The target was a bacterial antibiotic biosynthesis monooxygenase. Its site combined a stretch of beta sheet with neighbouring helices and loops, and the binder was a nanobody of 118 residues. All structures and binding effects described here were predicted by computation, and none was measured.

Target sequence: MTGAAPARFYLSGRLLCASSDEAEIVARHLTEHICLSRAESGCLSFEVTQEGDPLVWRVEECFTDRAAFELHQTRARASDWGRATSAIARVYESWEAQAEDPGAEISG

Starting nanobody: QVQLQESGGGLVQAGGSLRLSCAASAADTTFKDMGWYRQAPGKERAAAAAALSGGRTYAADSVKGRFTISRDNAKNTVYLQMNSLKPEDTAVYYCAAEGPDSWYFSYWGQGTQVTVSS

Folding the sequences together gives this model.
Amino acid sequence: MTGAAPARFYLSGRLLCASSDEAEIVARHLTEHICLSRAESGCLSFEVTQEGDPLVWRVEECFTDRAAFELHQTRARASDWGRATSAIARVYESWEAQAEDPGAEISG
Amino acid sequence: QVQLQESGGGLVQAGGSLRLSCAASAADTTFKDMGWYRQAPGKERAAAAAALSGGRTYAADSVKGRFTISRDNAKNTVYLQMNSLKPEDTAVYYCAAEGPDSWYFSYWGQGTQVTVSS
């Protein structure tokens, strides 16, 4: 039997507003976006936190697998959040990893 | 098929400069944002700089004022000018690009090593 769970899919980065108007758009829609995202069966964690710079939000997401993440992306892009924030710059990366990596062996 | 090819890495003394280039080859893909990530020994990969829509740029706090990103859209090429290099800038630098239908950098190069000696 293959004993390992499927690799989890992670996304991390920053949502970078160009102006206070864009930051207001994020603030107006963020609570619902988080709520809907966390309600997705494949969403393991979903954190969006405003940084010290009020125009910048740190984004950290984790999904059960790549397919779950892609379903999330499809829903989010088509949602009120996606429509309202589509022009806001995103500097995100993603990766896959097993859930409980040994602490000292993170090498690539 | 999309391929990103980095060049310009190497060994340089602290205080020196390097210019990285990344050419994207894709028959008909228009990339939105392009940028550079780096992974230092023992660290997680992190964004160093990005060329964003509308001519905006992003640079991580650790490299602001020292690294300048630029882009030639006609050549699908992004450049990173790295000045005043420090030993802590030693890392593998990866070119990354965001496709038209995504909100994250999904295309990646193989990486180029930058080593800054003291």
């Amino acid at each position: 039997m293959t004993g390992a769970a499927p690799a989890r899919f992670y996304l991390s980065g920053r949502l970078l507003c160009a102006s206070s108007d864009e930051a207001e758009i994020v603030a107006r829609h963020l609570t619902e976006h988080i709520c809907l995202s966390r309600a997705e069966s494949g969403c393991l964690s979903f954190e969006v936190t405003q940084e010290g710079d009020p125009l910048v939000w740190r984004v950290e997401e984790c999904f059960t697998d790549r397919a779950a993440f892609e379903l999330h992306q499809t829903r989010a892009r088509a949602s009120d959040w996606g429509r309202a924030t589509s022009a806001i710059a995103r500097v995100y990366e993603s990766w896959e990893a097993q859930a409980e990596d040994p602490g000292a062996e993170i090498s690539g | 098929q999309v391929q990103l090819q980095e060049s310009g890495g190497g060994l340089v003394q602290a205080g020196g400069s390097l210019r990285l280039s990344c050419a994207a080859s894709a028959a008909d893909t228009t990339f939105k944002d392009m940028g550079w990530y780096r992974q230092a020994p023992g660290k997680e990969r992190a964004a160093a700089a990005a060329a964003l829509s509308g001519g905006r740029t992003y640079a991580a706090d650790s490299v602001k004022g020292r690294f300048t990103i630029s882009r030639d859209n006609a050549k699908n090429t992004v450049y990173l000018q790295m000045n005043s290099l420090k030993p802590e800038d030693t890392a593998v630098y990866y070119c990354a690009a965001e496709g038209p239908d995504s909100w994250y950098f999904s295309y990646w190069g193989q990486g180029t090593q930058v080593t800054v000696s003291s």

Numbering runs sequentially along each chain, not by an antibody scheme. Initially, the binder's CDR2 loop lay over target Arg14, Leu16, Ala18, Ala89 and Val91, CDR3 reached between helices and sheet, and the framework met target Tyr92 and Glu93. Each round mutated the incumbent, the best nanobody so far.

## Round 1: positions 53 and 98

Consider serine 53 to tyrosine with glutamate 98 to glutamine, which improved predicted binding. Position 53 had no lasting target contact in either form, and position 98 only grazed target Arg90, so the contacts left the gain unexplained. Both mutations were carried forward.

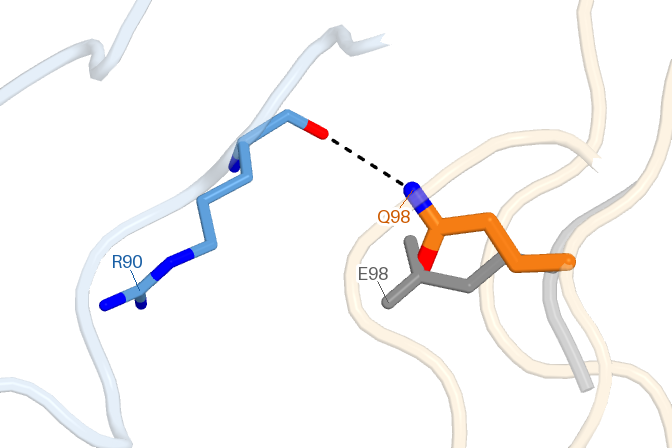
Glutamate 98 to glutamine beside target Arg90, with the old side chain gray, the new orange and target residues blue. Each close-up shows one of several predicted models, with close polar atoms joined by dashes; the text counts only contacts that most of the models share.

## Round 2: positions 58 and 105

Binding under tyrosine 58 to serine and phenylalanine 105 to valine was predicted to be severely impaired. Tyr58 had hydrogen-bonded to target Arg14 and covered Leu16 and Val91, the latter also touched by binder Phe105. The variant could not be placed reliably, perhaps because two rings had been removed from one nonpolar patch.

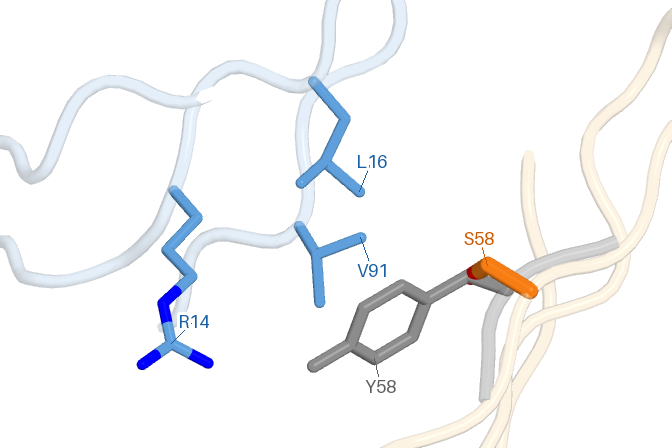
Tyrosine 58 to serine, overlaid on the earlier pose, with target Arg14, Leu16 and Val91.

## Round 3: positions 56 and 58

The variant with arginine 56 to lysine and tyrosine 58 to glycine was a far weaker predicted binder than the incumbent. Arg56 had rested on target Ala18. Lysine kept its charge, but glycine left no side chain at 58, and no dependable pose emerged.

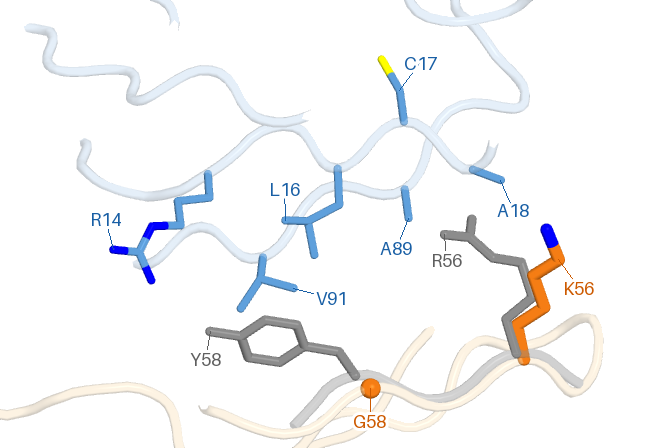
Arginine 56 to lysine and tyrosine 58 to glycine, overlaid on the earlier pose, near target Arg14, Leu16 and Ala18.

## Round 4: positions 56 and 58

It seemed that arginine 56 to methionine with tyrosine 58 to valine left predicted affinity much lower. The binding geometry was again uncertain. Valine, though nonpolar, lacked the reach and hydroxyl that had presumably let tyrosine serve both target Val91 and Arg14.

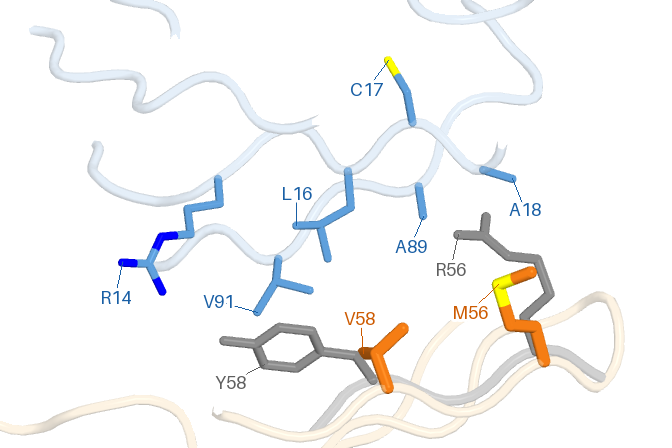
Arginine 56 to methionine and tyrosine 58 to valine, overlaid on the earlier pose, near target Arg14, Ala18 and Val91.

## Round 5: positions 58 and 101

Consider tyrosine 58 to valine with aspartate 101 to alanine, which greatly worsened modelled binding. No trustworthy complex resulted. Asp101 had bonded to target Arg77 through its own backbone, as alanine also could, so the missing tyrosine was the likelier cause.

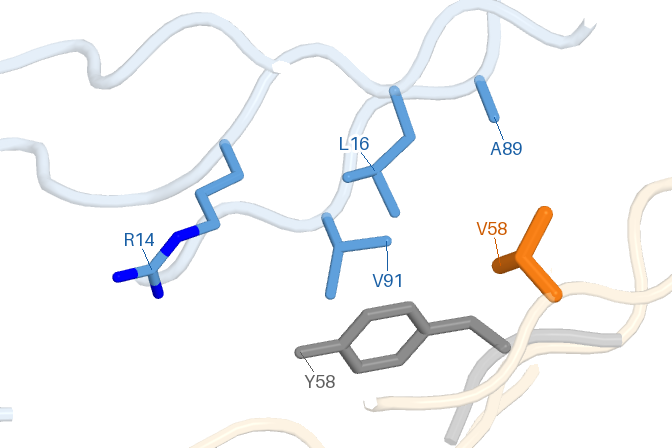
Tyrosine 58 to valine, with target Arg14, Leu16, Ala89 and Val91.

## Round 6: positions 58 and 104

Predicted binding under tyrosine 58 to valine and tyrosine 104 to phenylalanine was heavily impaired. Val58 still touched target Leu16 but lost Arg14 and Val91. Phe104 kept target Phe69 and Tyr92, exchanging Ser94 for Leu11 and Gln73. Elsewhere, a salt bridge to target Glu93 and a backbone bond to Tyr92 disappeared.

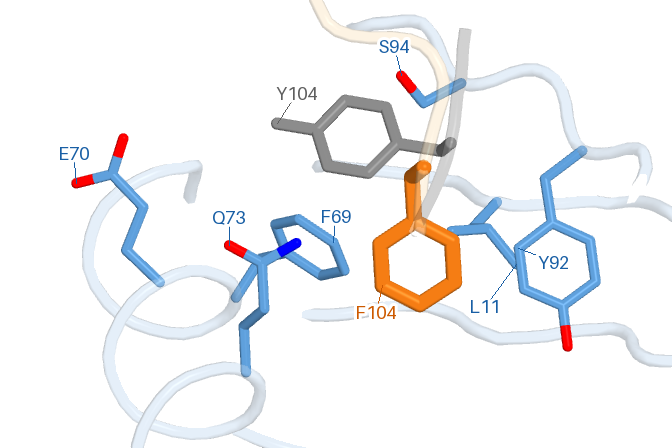
Tyrosine 104 to phenylalanine among target Leu11, Phe69, Gln73 and Tyr92.

## Round 7: positions 29 and 104

The variant with threonine 29 to isoleucine and tyrosine 104 to phenylalanine was a far stronger predicted binder and became the incumbent. Phe104 again met target Leu11, Phe69, Gln73 and Tyr92, a largely nonpolar pocket that plausibly suited a ring without a hydroxyl. Position 29 made no steady contact before or after, though its contribution was not isolated.

Binder Tyr37 and Glu44 gained packing against target Tyr92 and Trp95, respectively, and the backbone of binder Ala47 bonded to target Glu93. The salt bridge and backbone bond lost in round 6 vanished here too, pointing to Val58 as that round's liability.

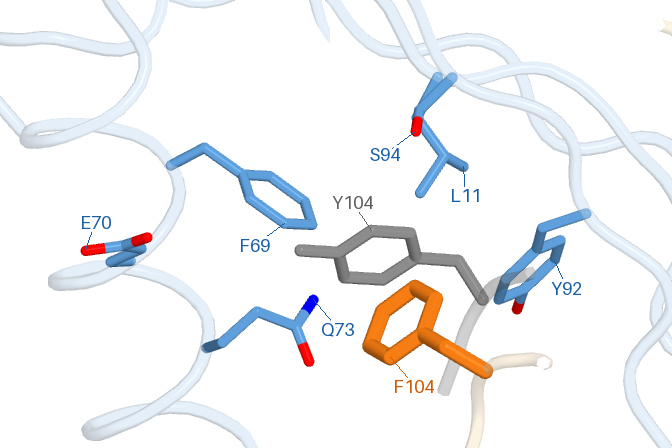
Tyrosine 104 to phenylalanine, with target Leu11, Phe69, Gln73, Tyr92 and Ser94.

## Round 8: positions 33 and 56

Aspartate 33 to alanine with arginine 56 to isoleucine appeared to leave computed affinity about where it was. Position 33 still grazed target Ala89, while Ile56 kept target Ala18 but lost arginine's bond to the Leu16 backbone. New bonds from binder Lys32 to the backbone of target Ser86 and Ile88 may have offset this and other losses. Neither mutation was kept.

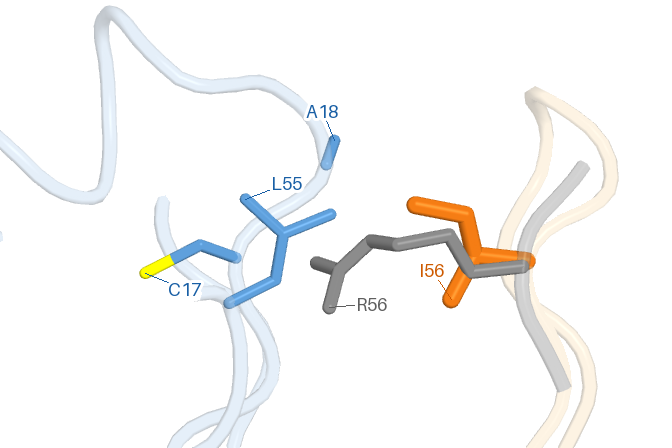
Arginine 56 to isoleucine near target Cys17, Ala18 and Leu55, with the old binder overlaid on the new pose.

## Round 9: positions 56 and 58

Consider arginine 56 to tyrosine with tyrosine 58 to tryptophan, which sharply worsened predicted binding. Tyr56 retained target Ala18 without the bond to Leu16. Trp58 lay against target Arg14 and Leu16 but lost the Arg14 hydrogen bond and Val91, suggesting that aromatic bulk was insufficient.

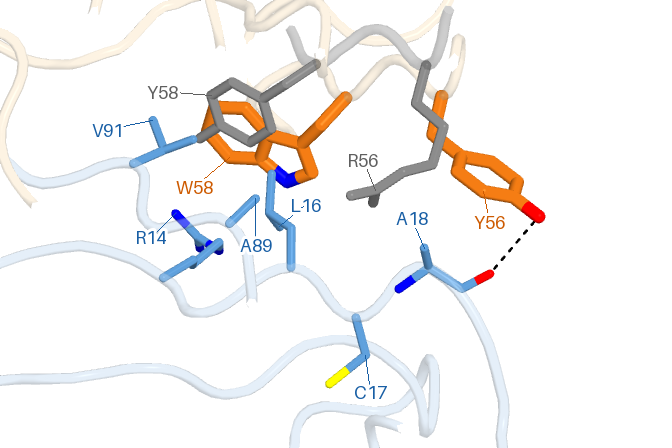
Arginine 56 to tyrosine and tyrosine 58 to tryptophan, with target Arg14, Leu16, Ala18 and Val91.

## Round 10: positions 32 and 52

Modelled binding under lysine 32 to glutamate and leucine 52 to phenylalanine was impaired. Glu32 gave up faint contacts with target Ser86 and Ala87, while Phe52 added target Val91 to Leu16 and Ala89. Binder Tyr37 lost its packing and Gln98 its bond to the target Arg90 backbone, possibly outweighing the added contact.

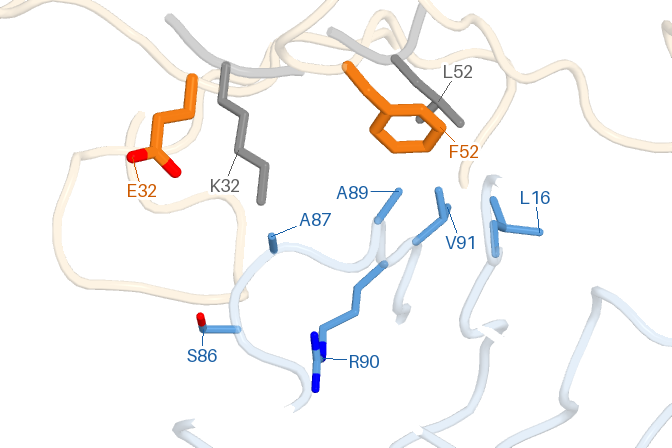
Lysine 32 to glutamate and leucine 52 to phenylalanine, with target Leu16, Ser86, Ala87, Ala89 and Val91.

## Round 11: positions 58 and 104

The variant with tyrosine 58 to valine and phenylalanine 104 to leucine was predicted to bind far more weakly than the incumbent. Val58 reached only target Ala89, abandoning Arg14, Leu16 and Val91. Leu104 kept its pocket partners except target Gln73, so the greater damage probably arose at 58.

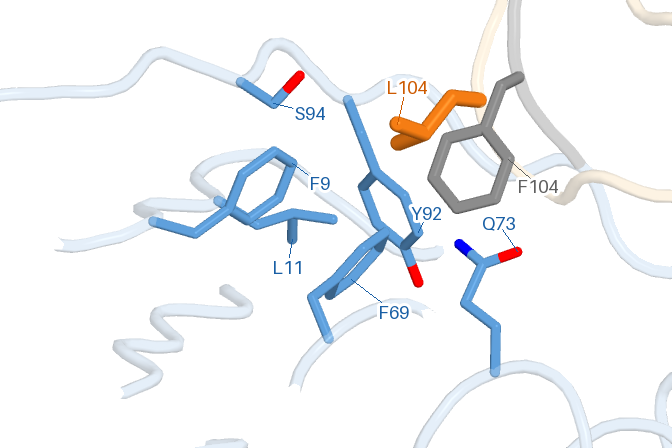
Phenylalanine 104 to leucine among target Leu11, Phe69, Gln73 and Tyr92.

## Round 12: positions 33 and 58

It seemed that aspartate 33 to asparagine with tyrosine 58 to glycine left expected affinity much lower. The variant had no reliable placement. Since Asp33 had only brushed target Ala89, removal of the tyrosine offered the simpler explanation.

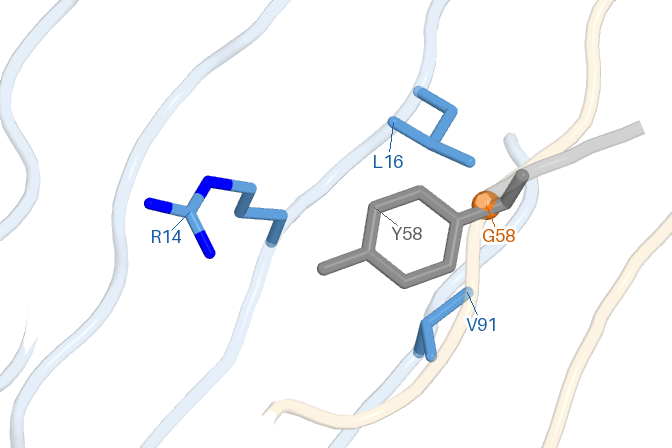
Tyrosine 58 to glycine, with target Arg14, Leu16 and Val91.

## Round 13: positions 52 and 103

Consider leucine 52 to serine with tryptophan 103 to aspartate, which greatly worsened computed binding. Leu52 had covered target Leu16 and Ala89. Trp103 had lain against target Arg77, Gly82, Ser86 and Arg90 and bonded to the Ser86 backbone. Small polar replacements probably could not fill either space, and no convincing pose was found.

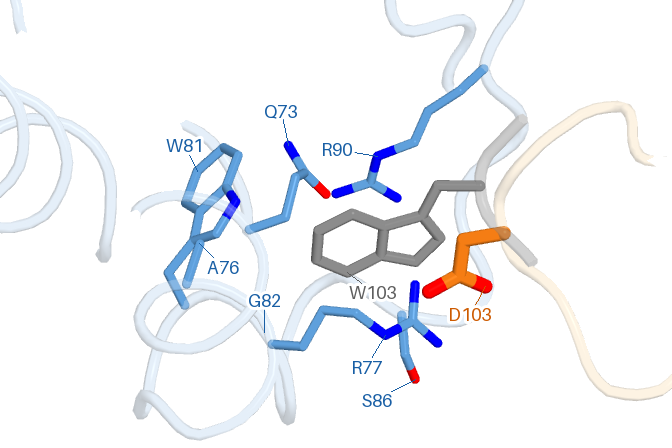
Tryptophan 103 to aspartate, overlaid on the earlier pose, with target Arg77, Gly82, Ser86 and Arg90.

## Round 14: positions 103 and 104

Binding under tryptophan 103 to phenylalanine and phenylalanine 104 to tyrosine was predicted to be severely impaired. Phe103 kept tryptophan's packing partners but, lacking the indole NH, lost the bond to target Ser86. Tyr104 lost target Leu11 and Phe69. Either change could have contributed.

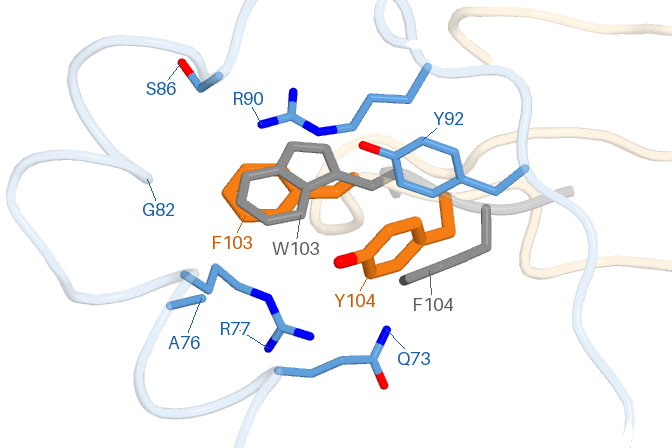
Tryptophan 103 to phenylalanine and phenylalanine 104 to tyrosine, with target Gln73, Arg77, Ser86 and Tyr92.

## Round 15: positions 58 and 104

The variant with tyrosine 58 to tryptophan and phenylalanine 104 to tyrosine was a weaker predicted binder than the incumbent. Trp58 lost target Arg14, and Tyr104 traded target Leu11 for Ser94. The salt bridge from binder Arg45 to target Glu93 returned, as did the backbone bond from binder Phe105 to target Tyr92, perhaps cushioning the loss.

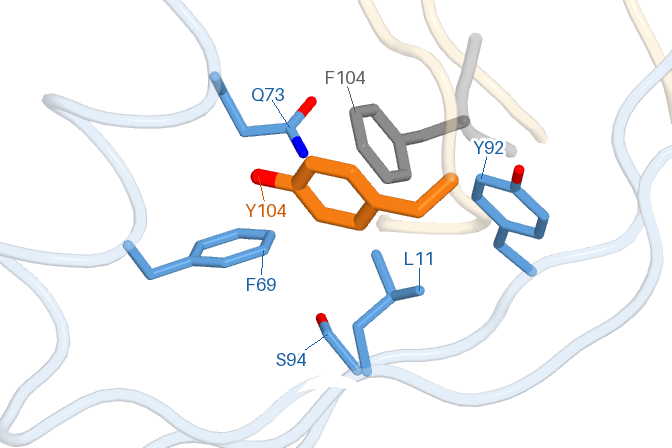
Phenylalanine 104 to tyrosine among target Leu11, Phe69, Tyr92 and Ser94.

## Round 16: positions 33 and 101

Aspartate 33 to tryptophan with aspartate 101 to methionine appeared to leave modelled affinity far lower. Trp33 gained packing against target Leu16 and Ala89, but Met101 lost the bond to target Arg77. The nanobody shifted, possibly to accommodate the indole, and its Tyr37 released target Tyr92 and Glu93.

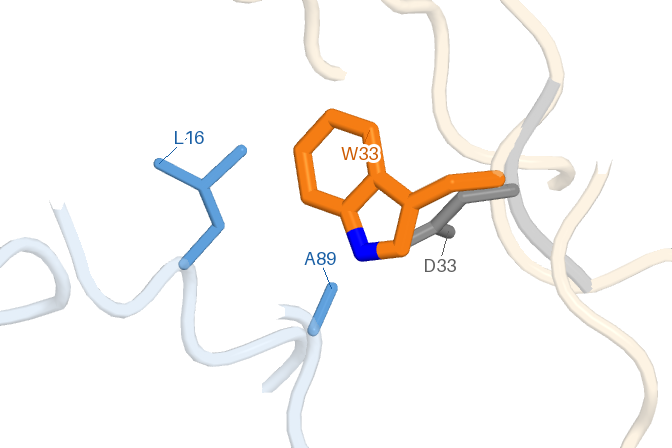
Aspartate 33 to tryptophan near target Leu16 and Ala89, with the old binder overlaid on the new pose.

## Round 17: positions 56 and 103

Consider arginine 56 to histidine with tryptophan 103 to phenylalanine, which made predicted binding much worse. The original side chains had bonded to the target backbone at Leu16 and Ser86. Both bonds may have been lost, but the pose was too uncertain to tell.

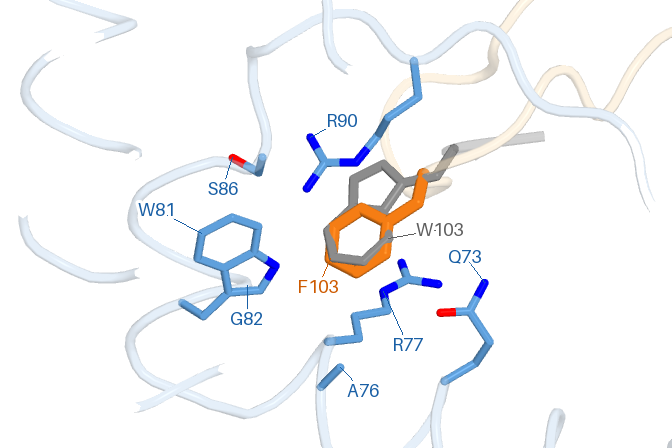
Tryptophan 103 to phenylalanine, with target Arg77, Gly82, Ser86 and Arg90.

## Round 18: positions 52 and 103

Computed binding under leucine 52 to methionine and tryptophan 103 to threonine was greatly impaired. No dependable complex emerged. Methionine preserved nonpolar character, so the likelier fault was threonine's inability to span the surface between target Arg77 and Arg90.

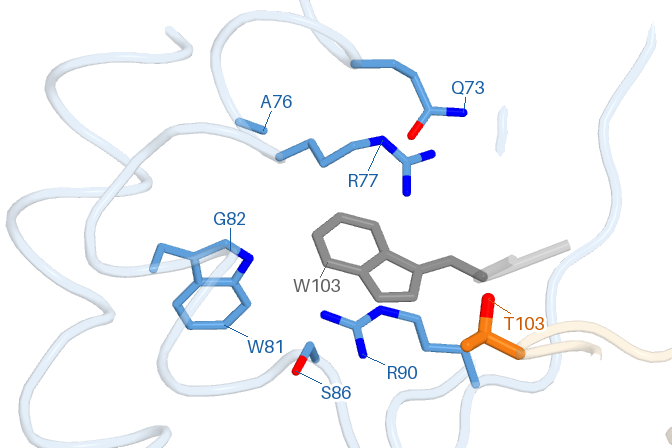
Tryptophan 103 to threonine, with target Arg77, Trp81, Ser86 and Arg90.

## Round 19: positions 101 and 104

The variant with aspartate 101 to arginine and phenylalanine 104 to tyrosine was a far weaker predicted binder. Arg101 lost the backbone bond and merely skimmed target Arg77, whose like charge may have repelled it. Tyr104 made no lasting contact, and binder Trp103 lost its bond to target Ser86.

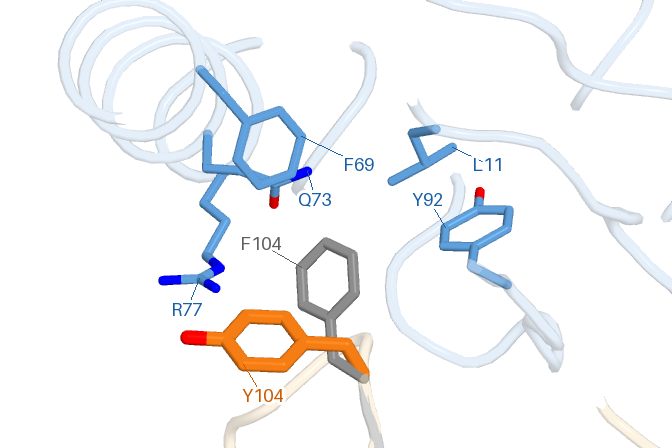
Phenylalanine 104 to tyrosine, with target Leu11, Phe69, Gln73, Arg77 and Tyr92.

## What the predictions favored

The best design came from round 7 and was predicted to bind far better than the start. It carried threonine 29 to isoleucine, serine 53 to tyrosine, glutamate 98 to glutamine and tyrosine 104 to phenylalanine.

Final nanobody: QVQLQESGGGLVQAGGSLRLSCAASAADITFKDMGWYRQAPGKERAAAAAALYGGRTYAADSVKGRFTISRDNAKNTVYLQMNSLKPEDTAVYYCAAQGPDSWFFSYWGQGTQVTVSS

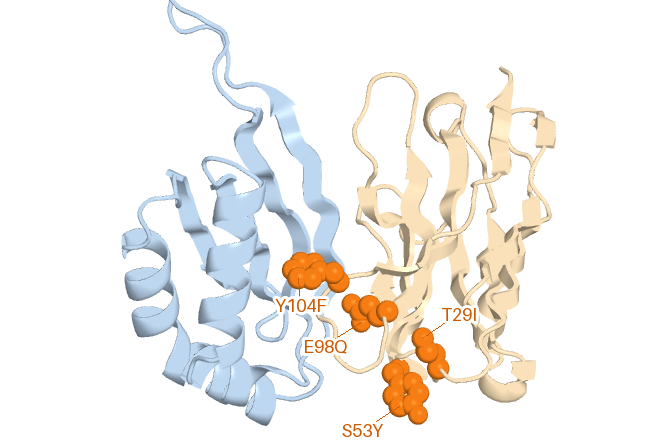
The final complex, with the target pale blue, the binder pale orange and side chains differing from the start as orange spheres.

Because mutations came in pairs, preferences at single positions remained inferences. The predictions favored three aromatic anchors on the binder: tyrosine at 58, bonding to target Arg14 while covering Leu16 and Val91; tryptophan at 103, offering broad packing and a bond to the target Ser86 backbone; and phenylalanine at 104, beside target Leu11 and Phe69. Binder Leu52, Gln98 and Asp101 supported them, while framework Tyr37 and Ala47 held the target strand at Tyr92 and Glu93.

Alanine at 33 with isoleucine at 56 was tolerated, whereas designs with large rings at 33 or 52 gained local contacts but lost others. Above all, the predictions argued against replacing an anchor, even with another aromatic: every variant that gave up Tyr58, Trp103 or Phe104 fared worse.